# Nanobody design against TetR

The target is the regulatory protein TetR from Parasphaerochaeta coccoides.

Target sequence: MKIDKRITTTRESLKRSLLKIMREEPIFRIAVKDICKRANVSRGTFYLHYRSPYDLLEEIEDELFADIKAVVDKDLGPGPDMVRFFRDILKVLLKHQDTIIVNFSTHGHLRVQATISSLIHDRMVGIWRYEFPDVGFDLLEYAYAFCAGGALGIVNAWGRGGFVENPDDVARLILLLGGGIDTTFAHTKGNWNIRTLQQSEPFHEPQNSPA

Starting nanobody, numbered sequentially along the chain: QVQLVESGGGLVQAGGSLRLSCAASGRTDWLRGMGWFRQAQGKEREFVATIRLRIDITYYTNSVKGRFTISRDDATNTVYLQMNSLKPEDTAIYYCAARESYHGYNPKEPEEYNYWGQGTQVTVSS

A model of the two together, with the target as the first chain:
């Protein structure tokens, strides 16, 4: 089927216009007429595609989420290359940086973060369960929360700095700073949990993995 | 003005499979998500699975992950729930639900769903 170029251009103009207004105004204050004025589009044409500014924002966010899902499906298979995974995620964030910047200005926008985490969580934890079958469920969940929170913190710093650093370098930084997780899993056998943490080996001496 | 019609319920032995269908009709172009809830006798209606229609992102309750698969046919506005490895605990009335937005944060809350089917009984015997 041939895509109508006028419809595609109209939708893109509406999306760009909403994101520009959202740099200055919260979404609940944005009227359809304001979006349409900036986009040079009639209100009738807007309502052919969207019911509200929230519906338009949801489509913008869905494009981000679809790109994240594609990276997860591509890169988080058996034996994953974690540098490639994080690099590809960061490239998606750059592609959608106008959406990300708006979400930073609205208290880190918990809906977007929760949705991205939901796309990654089960695949990542599944990989860990396969590779470390003796590690307890609660340690895997805390490890995921730590890694996701740490990665989010680095992404926020990268974005506040204007996305200057190369995605490859930021991906390696995420892995460098989070690099104790596999070692922790290798040293933790059976039903380790946070209430018995003082029974764990110290992490201060690097050694070869146990046999 | 959306109507949801479920089919495919019935009686099955534990370990068996069923496929539920939900056909949406009417003004379906505004739908953003469709999914399944269930209600066992004497219990509250609980979330089972949903699919985000623009991008085919799926959500499942923990007790059905790995056993149930939600899918859709965009051409027929139909959503399916493939239920494998059924357990007696899966016995319930299964309701199709549809939603017009994801602006509500929680895909699992029944309050987020605008339209509901009448339900289809699934009974799993031991």
């Amino acid at each position: 089927m041939k895509i109508d170029k006028r419809i595609t251009t109209t939708r893109e103009s509406l999306k760009r216009s909403l994101l520009k207004i959202m740099r200055e105004e919260p979404i609940f204050r944005i009227a359809v007429k304001d979006i349409c004025k900036r986009a040079n589009v009639s209100r009738g044409t807007f309502y052919l595609h969207y019911r509200s500014p929230y519906d338009l924002l949801e489509e913008i966010e869905d494009e981000l989420f679809a790109d994240i899902k594609a990276v997860v499906d591509k890169d988080l298979g058996p034996g994953p290359d974690m540098v490639r995974f994080f690099r590809d995620i960061l490239k998606v964030l750059l592609k959608h940086q106008d959406t990300i910047i708006v979400n930073f200005s609205t208290h880190g926008h918990l809906r977007v973060q929760a949705t991205i985490s939901s796309l990654i969580h089960d695949r990542m934890v599944g990989i860990w369960r396969y590779e470390f079958p003796d590690v307890g469920f609660d340690l895997l969940e805390y490890a995921y929360a730590f890694c996701a929170g740490g990665a989010l913190g680095i992404v926020n710093a990268w974005g506040r700095g204007g996305f200057v650093e190369n995605p490859d370098d930021v991906a390696r930084l995420i892995l460098l700073l989070g690099g104790g997780i596999d070692t922790t899993f290798a040293h933790t056998k059976g039903n380790w949990n946070i209430r018995t943490l003082q029974q764990s080996e110290p992490f201060h001496e690097p050694q070869n993995s146990p046999a | 003005q959306v109507q949801l019609v479920e089919s495919g319920g019935g009686l099955v032995q534990a370990g068996g499979s069923l496929r539920l269908s939900c056909a949406a009709s009417g003004r379906t172009d505004w739908l953003r998500g469709m999914g399944w809830f269930r209600q066992a006798q004497g219990k509250e209606r609980e979330f089972v699975a949903t699919i985000r229609l623009r991008i085919d992102i799926t959500y499942y309750t923990n007790s059905v992950k790995g056993r149930f698969t939600i899918s859709r046919d965009d051409a027929t506005n139909t959503v399916y729930l493939q239920m494998n490895s059924l357990k007696p605990e899966d016995t319930a009335i299964y309701y199709c639900a549809a939603r017009e937005s994801y602006h509500g944060y929680n895909p699992k809350e029944p309050e987020e769903y605008n339209y509901w089917g009448q339900g289809t009984q699934v009974t799993v015997s031991s």

Every structure and outcome here is a model's prediction, not a laboratory measurement.

## 1. I55F, Y59G, Y105L

Here's what I55F and Y59G in CDR2, with Y105L in CDR3, are predicted to do: they lower affinity. In the starting design, I55 rests against target D62 and A66, Y59 grazes target T115 and S118, and Y105 has no lasting contact. The mutant cannot be placed with confidence. Phenylalanine may be too bulky at 55, but the edits cannot be separated. The starting design remains the incumbent.

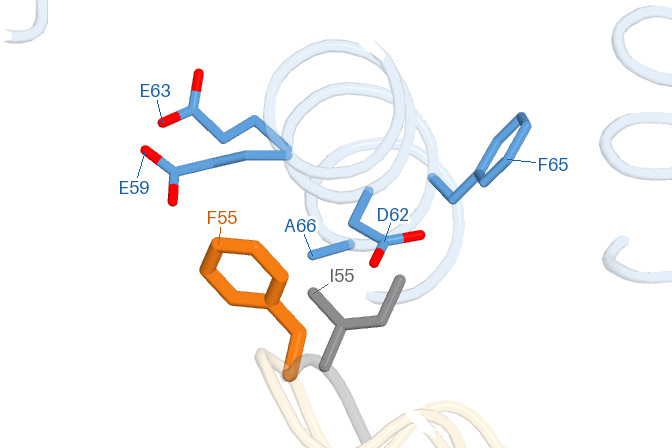
I55F near target D62, F65 and A66, with the old side chain gray, the new one orange and target residues blue. The close-ups each come from a single predicted structure, whose polar contacts are dashed; only those that persist from model to model count as bonds in the text.

## 2. S101G

Computed against the incumbent, S101G in CDR3 is flat for binding. Serine and glycine both just brush target E58. Binder R52 and R99 gain salt bridges to that glutamate, while binder Y102 loses its backbone hydrogen bond to it. Binder K65 and H103 also let go of target D122 and Y54, respectively. These shifts may offset each other, and the edit is not kept.

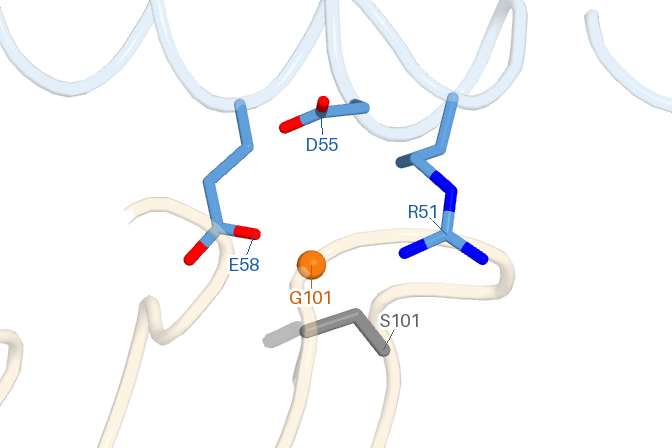
S101G beside target R51, D55 and E58.

## 3. R32P, H103S

Versus the incumbent, the mutant with R32P in CDR1 and H103S in CDR3 is probably a much weaker binder. R32 forms a salt bridge with target D55, despite lying near the like-charged target R51. H103 lies against target Y54 and hydrogen-bonds to its backbone. No reliable pose emerges for the mutant, plausibly because proline has no charge and serine little reach. Both edits are dropped.

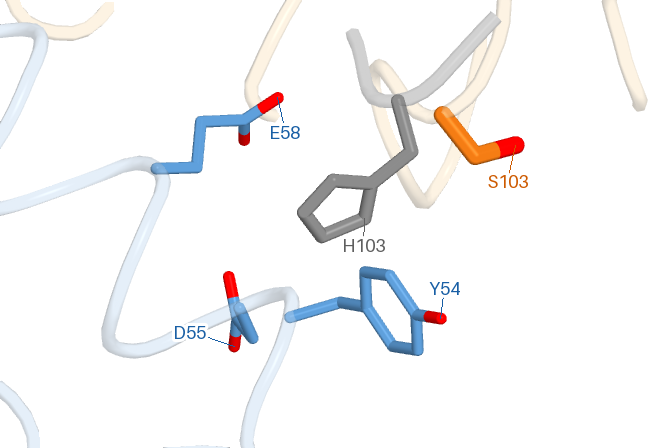
H103S near target Y54, D55 and E58, with the mutant overlaid on the incumbent's pose.

## 4. P107Y

Here's what P107Y in CDR3 is predicted to do: it raises affinity. Neither proline nor tyrosine holds a steady target contact here. Instead, binder R52 and R99 gain salt bridges to target E58, and binder S101 settles against target D55. Removing proline's backbone constraint may let the loop sit better, although the same salt bridges appear with S101G to no benefit. This mutant becomes the incumbent.

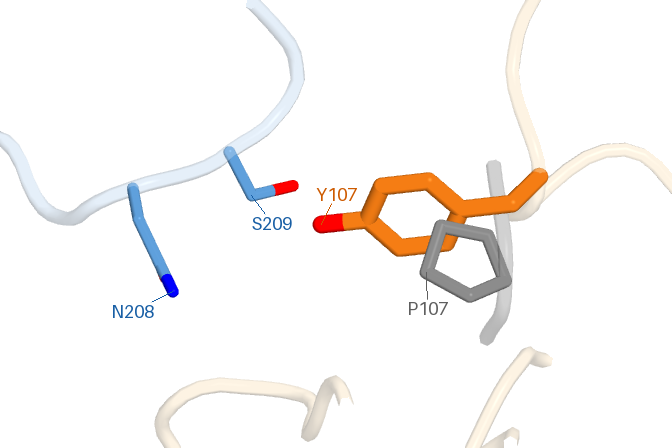
P107Y with target N208 and S209.

## 5. I57L, E100Y, Y102F

Computed against the incumbent, I57L in CDR2 with E100Y and Y102F in CDR3 is negative for binding. I57 touches target F65, K69 and L119, whereas leucine keeps only L119. Tyrosine at 100 lies against target R51 but cannot replace glutamate's salt bridge to it. F102 keeps the backbone hydrogen bond to target E58 but loses packing against E58 and R111.

Binder R54 gains a salt bridge to target E58 as binder R99 loses one, and binder W30 and S101 also shed packing. The losses probably add up, and nothing is kept.

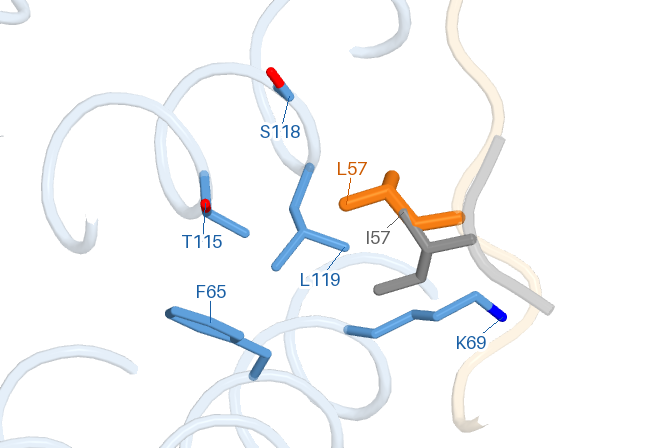
I57L beside target F65, K69 and L119.

## 6. R32L, E100Q, Y105W

Versus the incumbent, the mutant with R32L in CDR1 and E100Q and Y105W in CDR3 is probably a far weaker binder. R32 pairs with target D55 and E100 with target R51, while Y105 only skims target R111. The mutant's placement is uncertain. Neutralizing both charges is a likely cause, though the larger tryptophan may contribute. The incumbent stands.

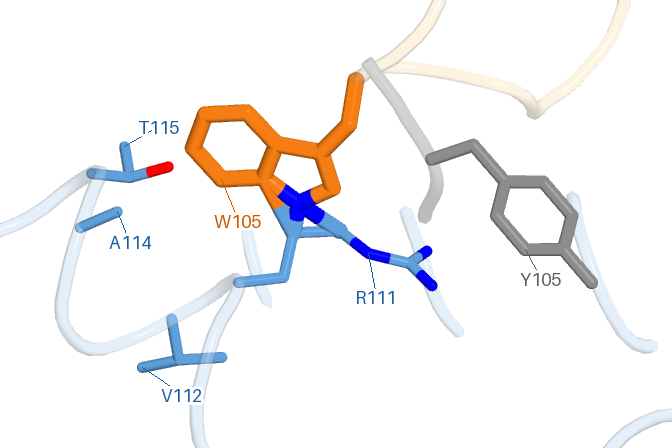
Y105W near target R111, A114 and T115.

## 7. R54H, K108F

Here's what R54H in CDR2 and K108F in CDR3 are predicted to do: they lower affinity sharply. R54 forms salt bridges with target D55 and E59 and lies along E59, while K108 has no regular partner. The mutant has no dependable pose. Histidine is shorter than arginine and mostly uncharged, so it probably suits this acidic patch poorly. Neither edit is retained.

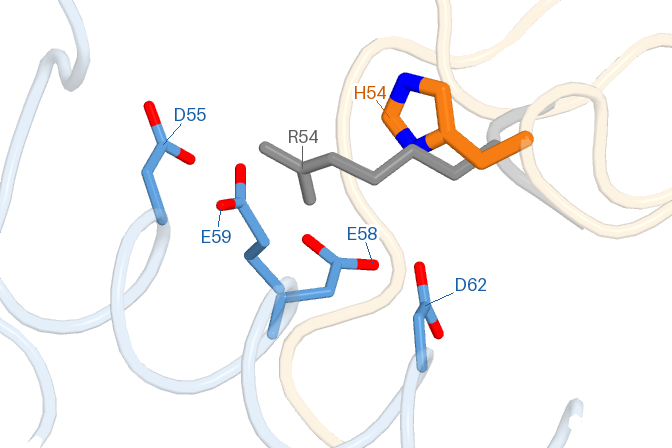
R54H beside target D55, E58, E59 and D62.

## 8. W30F

Computed against the incumbent, W30F in CDR1 is flat for binding. Tryptophan covers target H49, Y50 and R51, and phenylalanine still covers Y50 and R51. The smaller aromatic ring seems sufficient, suggesting that the H49 contact adds little. The incumbent keeps W30.

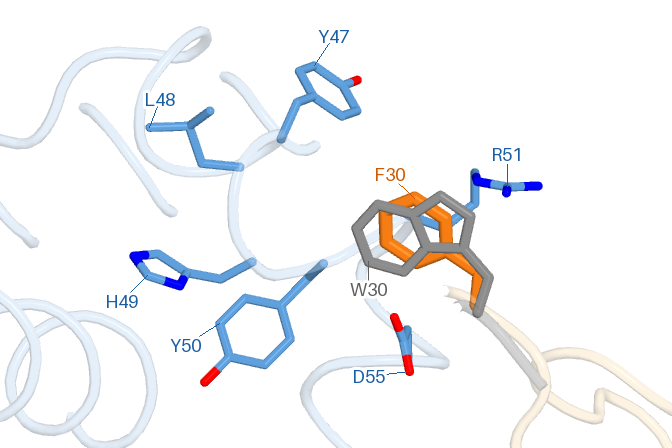
W30F beside target H49, Y50 and R51.

## 9. R52Y, R54H

Versus the incumbent, the CDR2 mutant R52Y, R54H is probably a much weaker binder. R52 pairs with target E58 and D62 and leans on F65, while R54 pairs with target D55 and E59. With both replaced, no convincing complex is predicted. This strips positive charge from a loop facing an acidic helix. R54H is shared with mutant 7, which points toward it without isolating it. Both arginines stay.

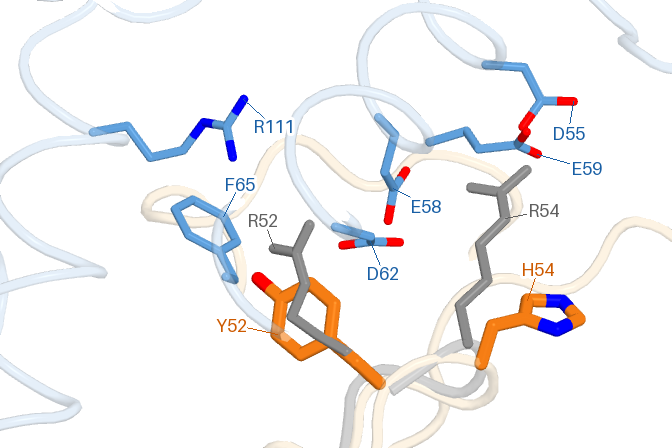
R52Y and R54H near target D55, E58, E59 and D62, overlaid on the incumbent's pose.

## 10. K108R

Here's what K108R in CDR3 is predicted to do: it lowers affinity. Neither side chain engages the target consistently, and the charge is unchanged. Binder S101 and Y107 gain hydrogen bonds to target E58, while binder Y102 loses its packing against target E58 and R111. The loop seems to shift, but the contacts do not clearly explain the decline. K108 stays.

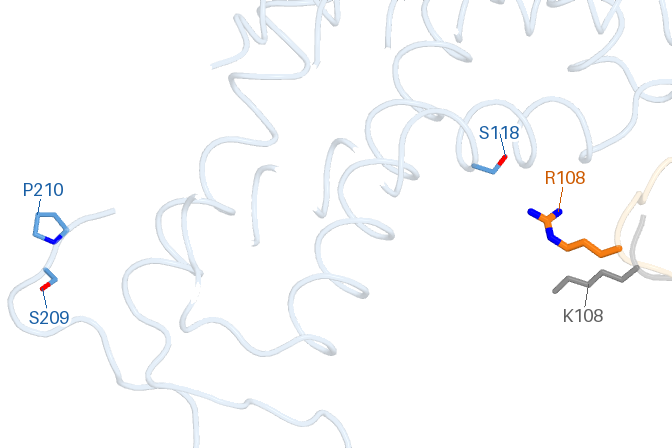
K108R with target S118, S209 and P210.

## 11. R32Y, R54F, Y59I

Computed against the incumbent, R32Y in CDR1 with R54F and Y59I in CDR2 is strongly negative for binding. Both arginines pair with target D55, and R54 also with E59, whereas Y59 has only glancing contact with target T115 and S118. The mutant cannot be positioned reliably. Aromatic rings supply bulk without charge, probably a poor trade opposite these carboxylates. The edits are discarded.

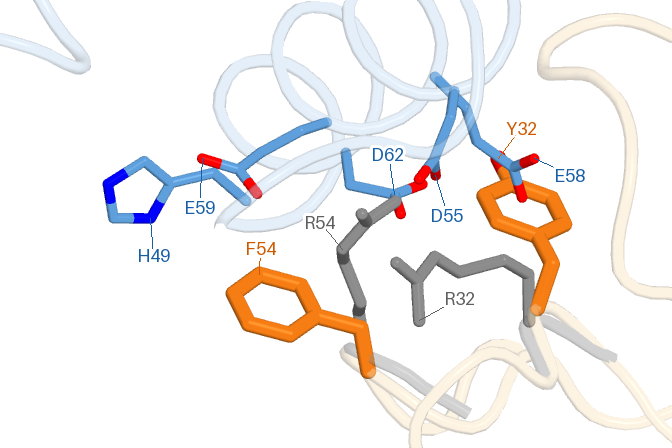
R32Y and R54F near target D55 and E59, overlaid on the incumbent's pose.

## 12. R99I, Y102F

Versus the incumbent, the CDR3 mutant R99I, Y102F is probably the weaker binder. R99 forms a salt bridge with target E58, while isoleucine finds no stable partner. F102 retains its backbone hydrogen bond and packing with target E58 but loses target R111. Binder R52, I57 and S101 also lose packing against target F65, K69 and D55, respectively. The missing charge may matter, though Y102F could share the blame. The incumbent is unchanged.

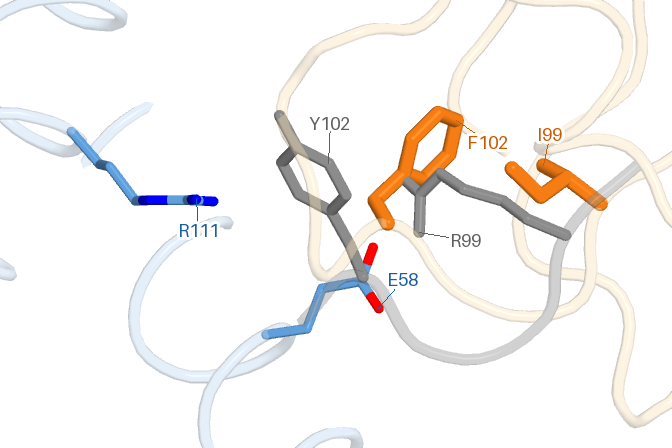
R99I and Y102F beside target E58 and R111.

## 13. R52T

Here's what R52T in CDR2 is predicted to do: it leaves affinity about the same. Arginine's salt bridges to target E58 and D62 and its contact with F65 give way to a faint touch on target R111. Binder I57 and H103 also lose packing against target K69 and Y54. The contacts do not explain this tolerance, but it shows that a salt bridge in a model can be dispensable. The edit is not carried forward.

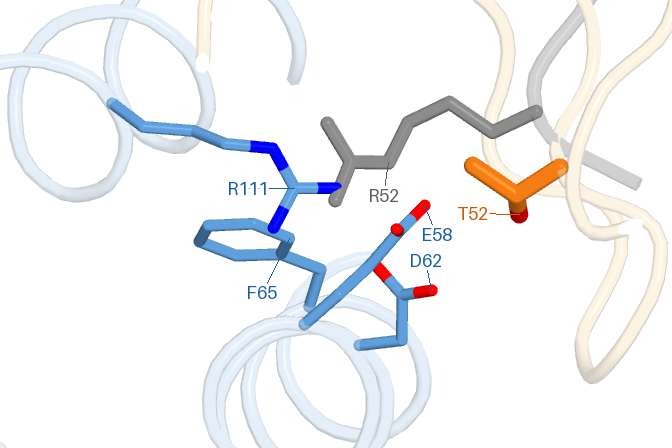
R52T near target E58, D62, F65 and R111.

## 14. I55T, G104F, N106A

Computed against the incumbent, I55T in CDR2 with G104F and N106A in CDR3 is strongly negative for binding. I55 sits against target D62 and A66, G104 just reaches target R111, and N106 has no persistent contact. The mutant's binding mode is unresolved. Threonine makes a packing position more polar, and phenylalanine may crowd a turn that needs glycine, so the cause is open. None is kept.

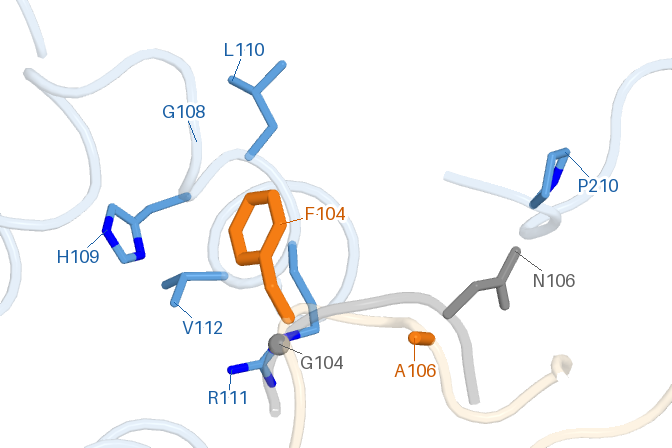
G104F and N106A near target L110, R111 and V112, overlaid on the incumbent's pose.

## 15. S101T

Versus the incumbent, the CDR3 mutant S101T is probably an equally good binder. Threonine lies against target Y54 and D55 just as serine does, while binder Y102 loses packing against target E58. The extra methyl group apparently fits without adding anything. S101 stays.

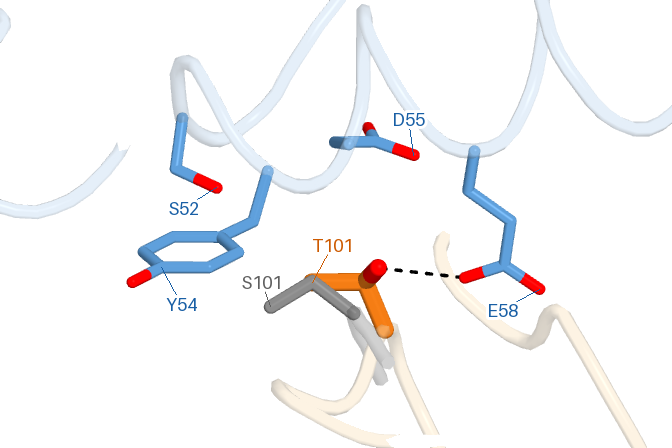
S101T beside target S52, Y54, D55 and E58.

## 16. D29R, S101P, Y102T

Here's what D29R in CDR1, with S101P and Y102T in CDR3, is predicted to do: it raises affinity. Position 29 has no steady contact before or after. P101 keeps target D55 but loses Y54, as does binder H103 with its packing on that tyrosine. T102 gives up the hydrogen bond to target E58 and the packing against E58 and R111, and only brushes target S52 and Y54.

The contacts do not account for the gain. Proline may stiffen the loop usefully, or the added positive charge may suit the acidic site. All three edits enter the incumbent.

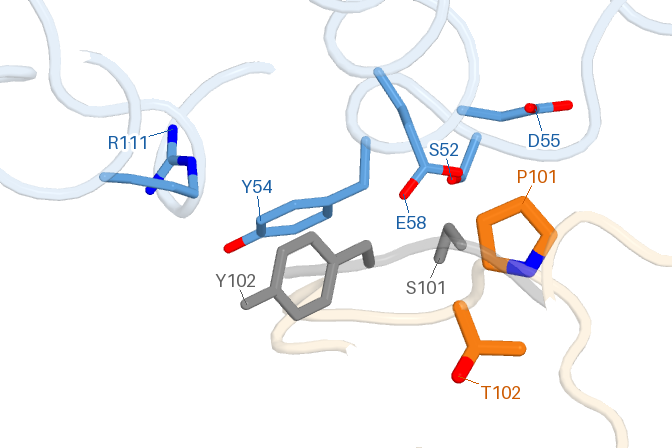
S101P and Y102T near target S52, Y54, D55, E58 and R111.

## 17. I55V, H103E

Computed against the incumbent, I55V in CDR2 with H103E in CDR3 is positive for binding. Valine preserves isoleucine's contacts with target D62 and A66. E103 lies against target Y54, which H103 now only grazes, and binder P101 gains contact with target R51. A closer CDR3 fit may explain the gain, though neither edit is tested alone. Both are kept.

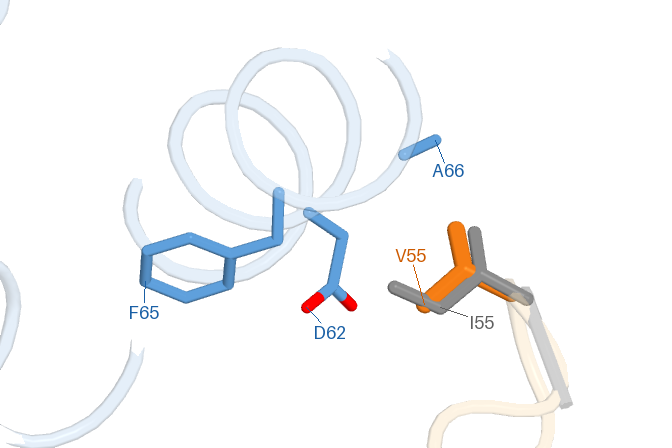
I55V beside target D62, F65 and A66.

## The final design

Mutant 17 is the best overall, with a confidently modelled interface and much stronger predicted binding than the start. It carries D29R, I55V, S101P, Y102T, H103E and P107Y. In its model, R29 hydrogen-bonds to the backbone of target L48 and Y107 to target E58, contacts absent when those edits first appear.

Final sequence: QVQLVESGGGLVQAGGSLRLSCAASGRTRWLRGMGWFRQAQGKEREFVATIRLRVDITYYTNSVKGRFTISRDDATNTVYLQMNSLKPEDTAIYYCAAREPTEGYNYKEPEEYNYWGQGTQVTVSS

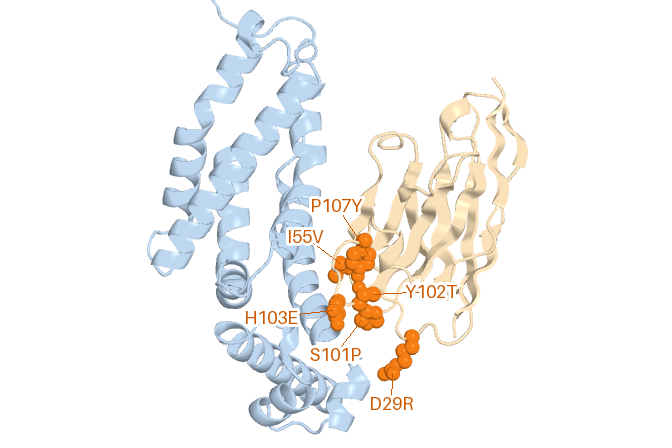
The final complex, with the target pale blue, the binder pale orange and the side chains that differ from the start as orange spheres.

## What this target wants

The predictions favor positive charge facing target D55, E58 and E59, supplied by binder R32, R54 and R99, along with binder E100 opposite target R51. Every mutant replacing R32 or R54 fares far worse, though each also carries other edits. R52 can give way to threonine at little predicted cost.

Around these charges, the models favor an aromatic residue at binder 30 against target Y50 and R51, valine or isoleucine at 55 against target D62 and A66, and isoleucine at 57 against target F65 and L119. In CDR3, tyrosine at 107 is the only edit that helps on its own. Position 101 tolerates several small residues, and P101, T102 and E103 are favored as parts of combinations.

The predictions argue against neutralizing binder positions 32, 54, 99 and 100, and against K108R. Phenylalanine at 55, 102 or 104 appears only in poorer combinations and deserves caution.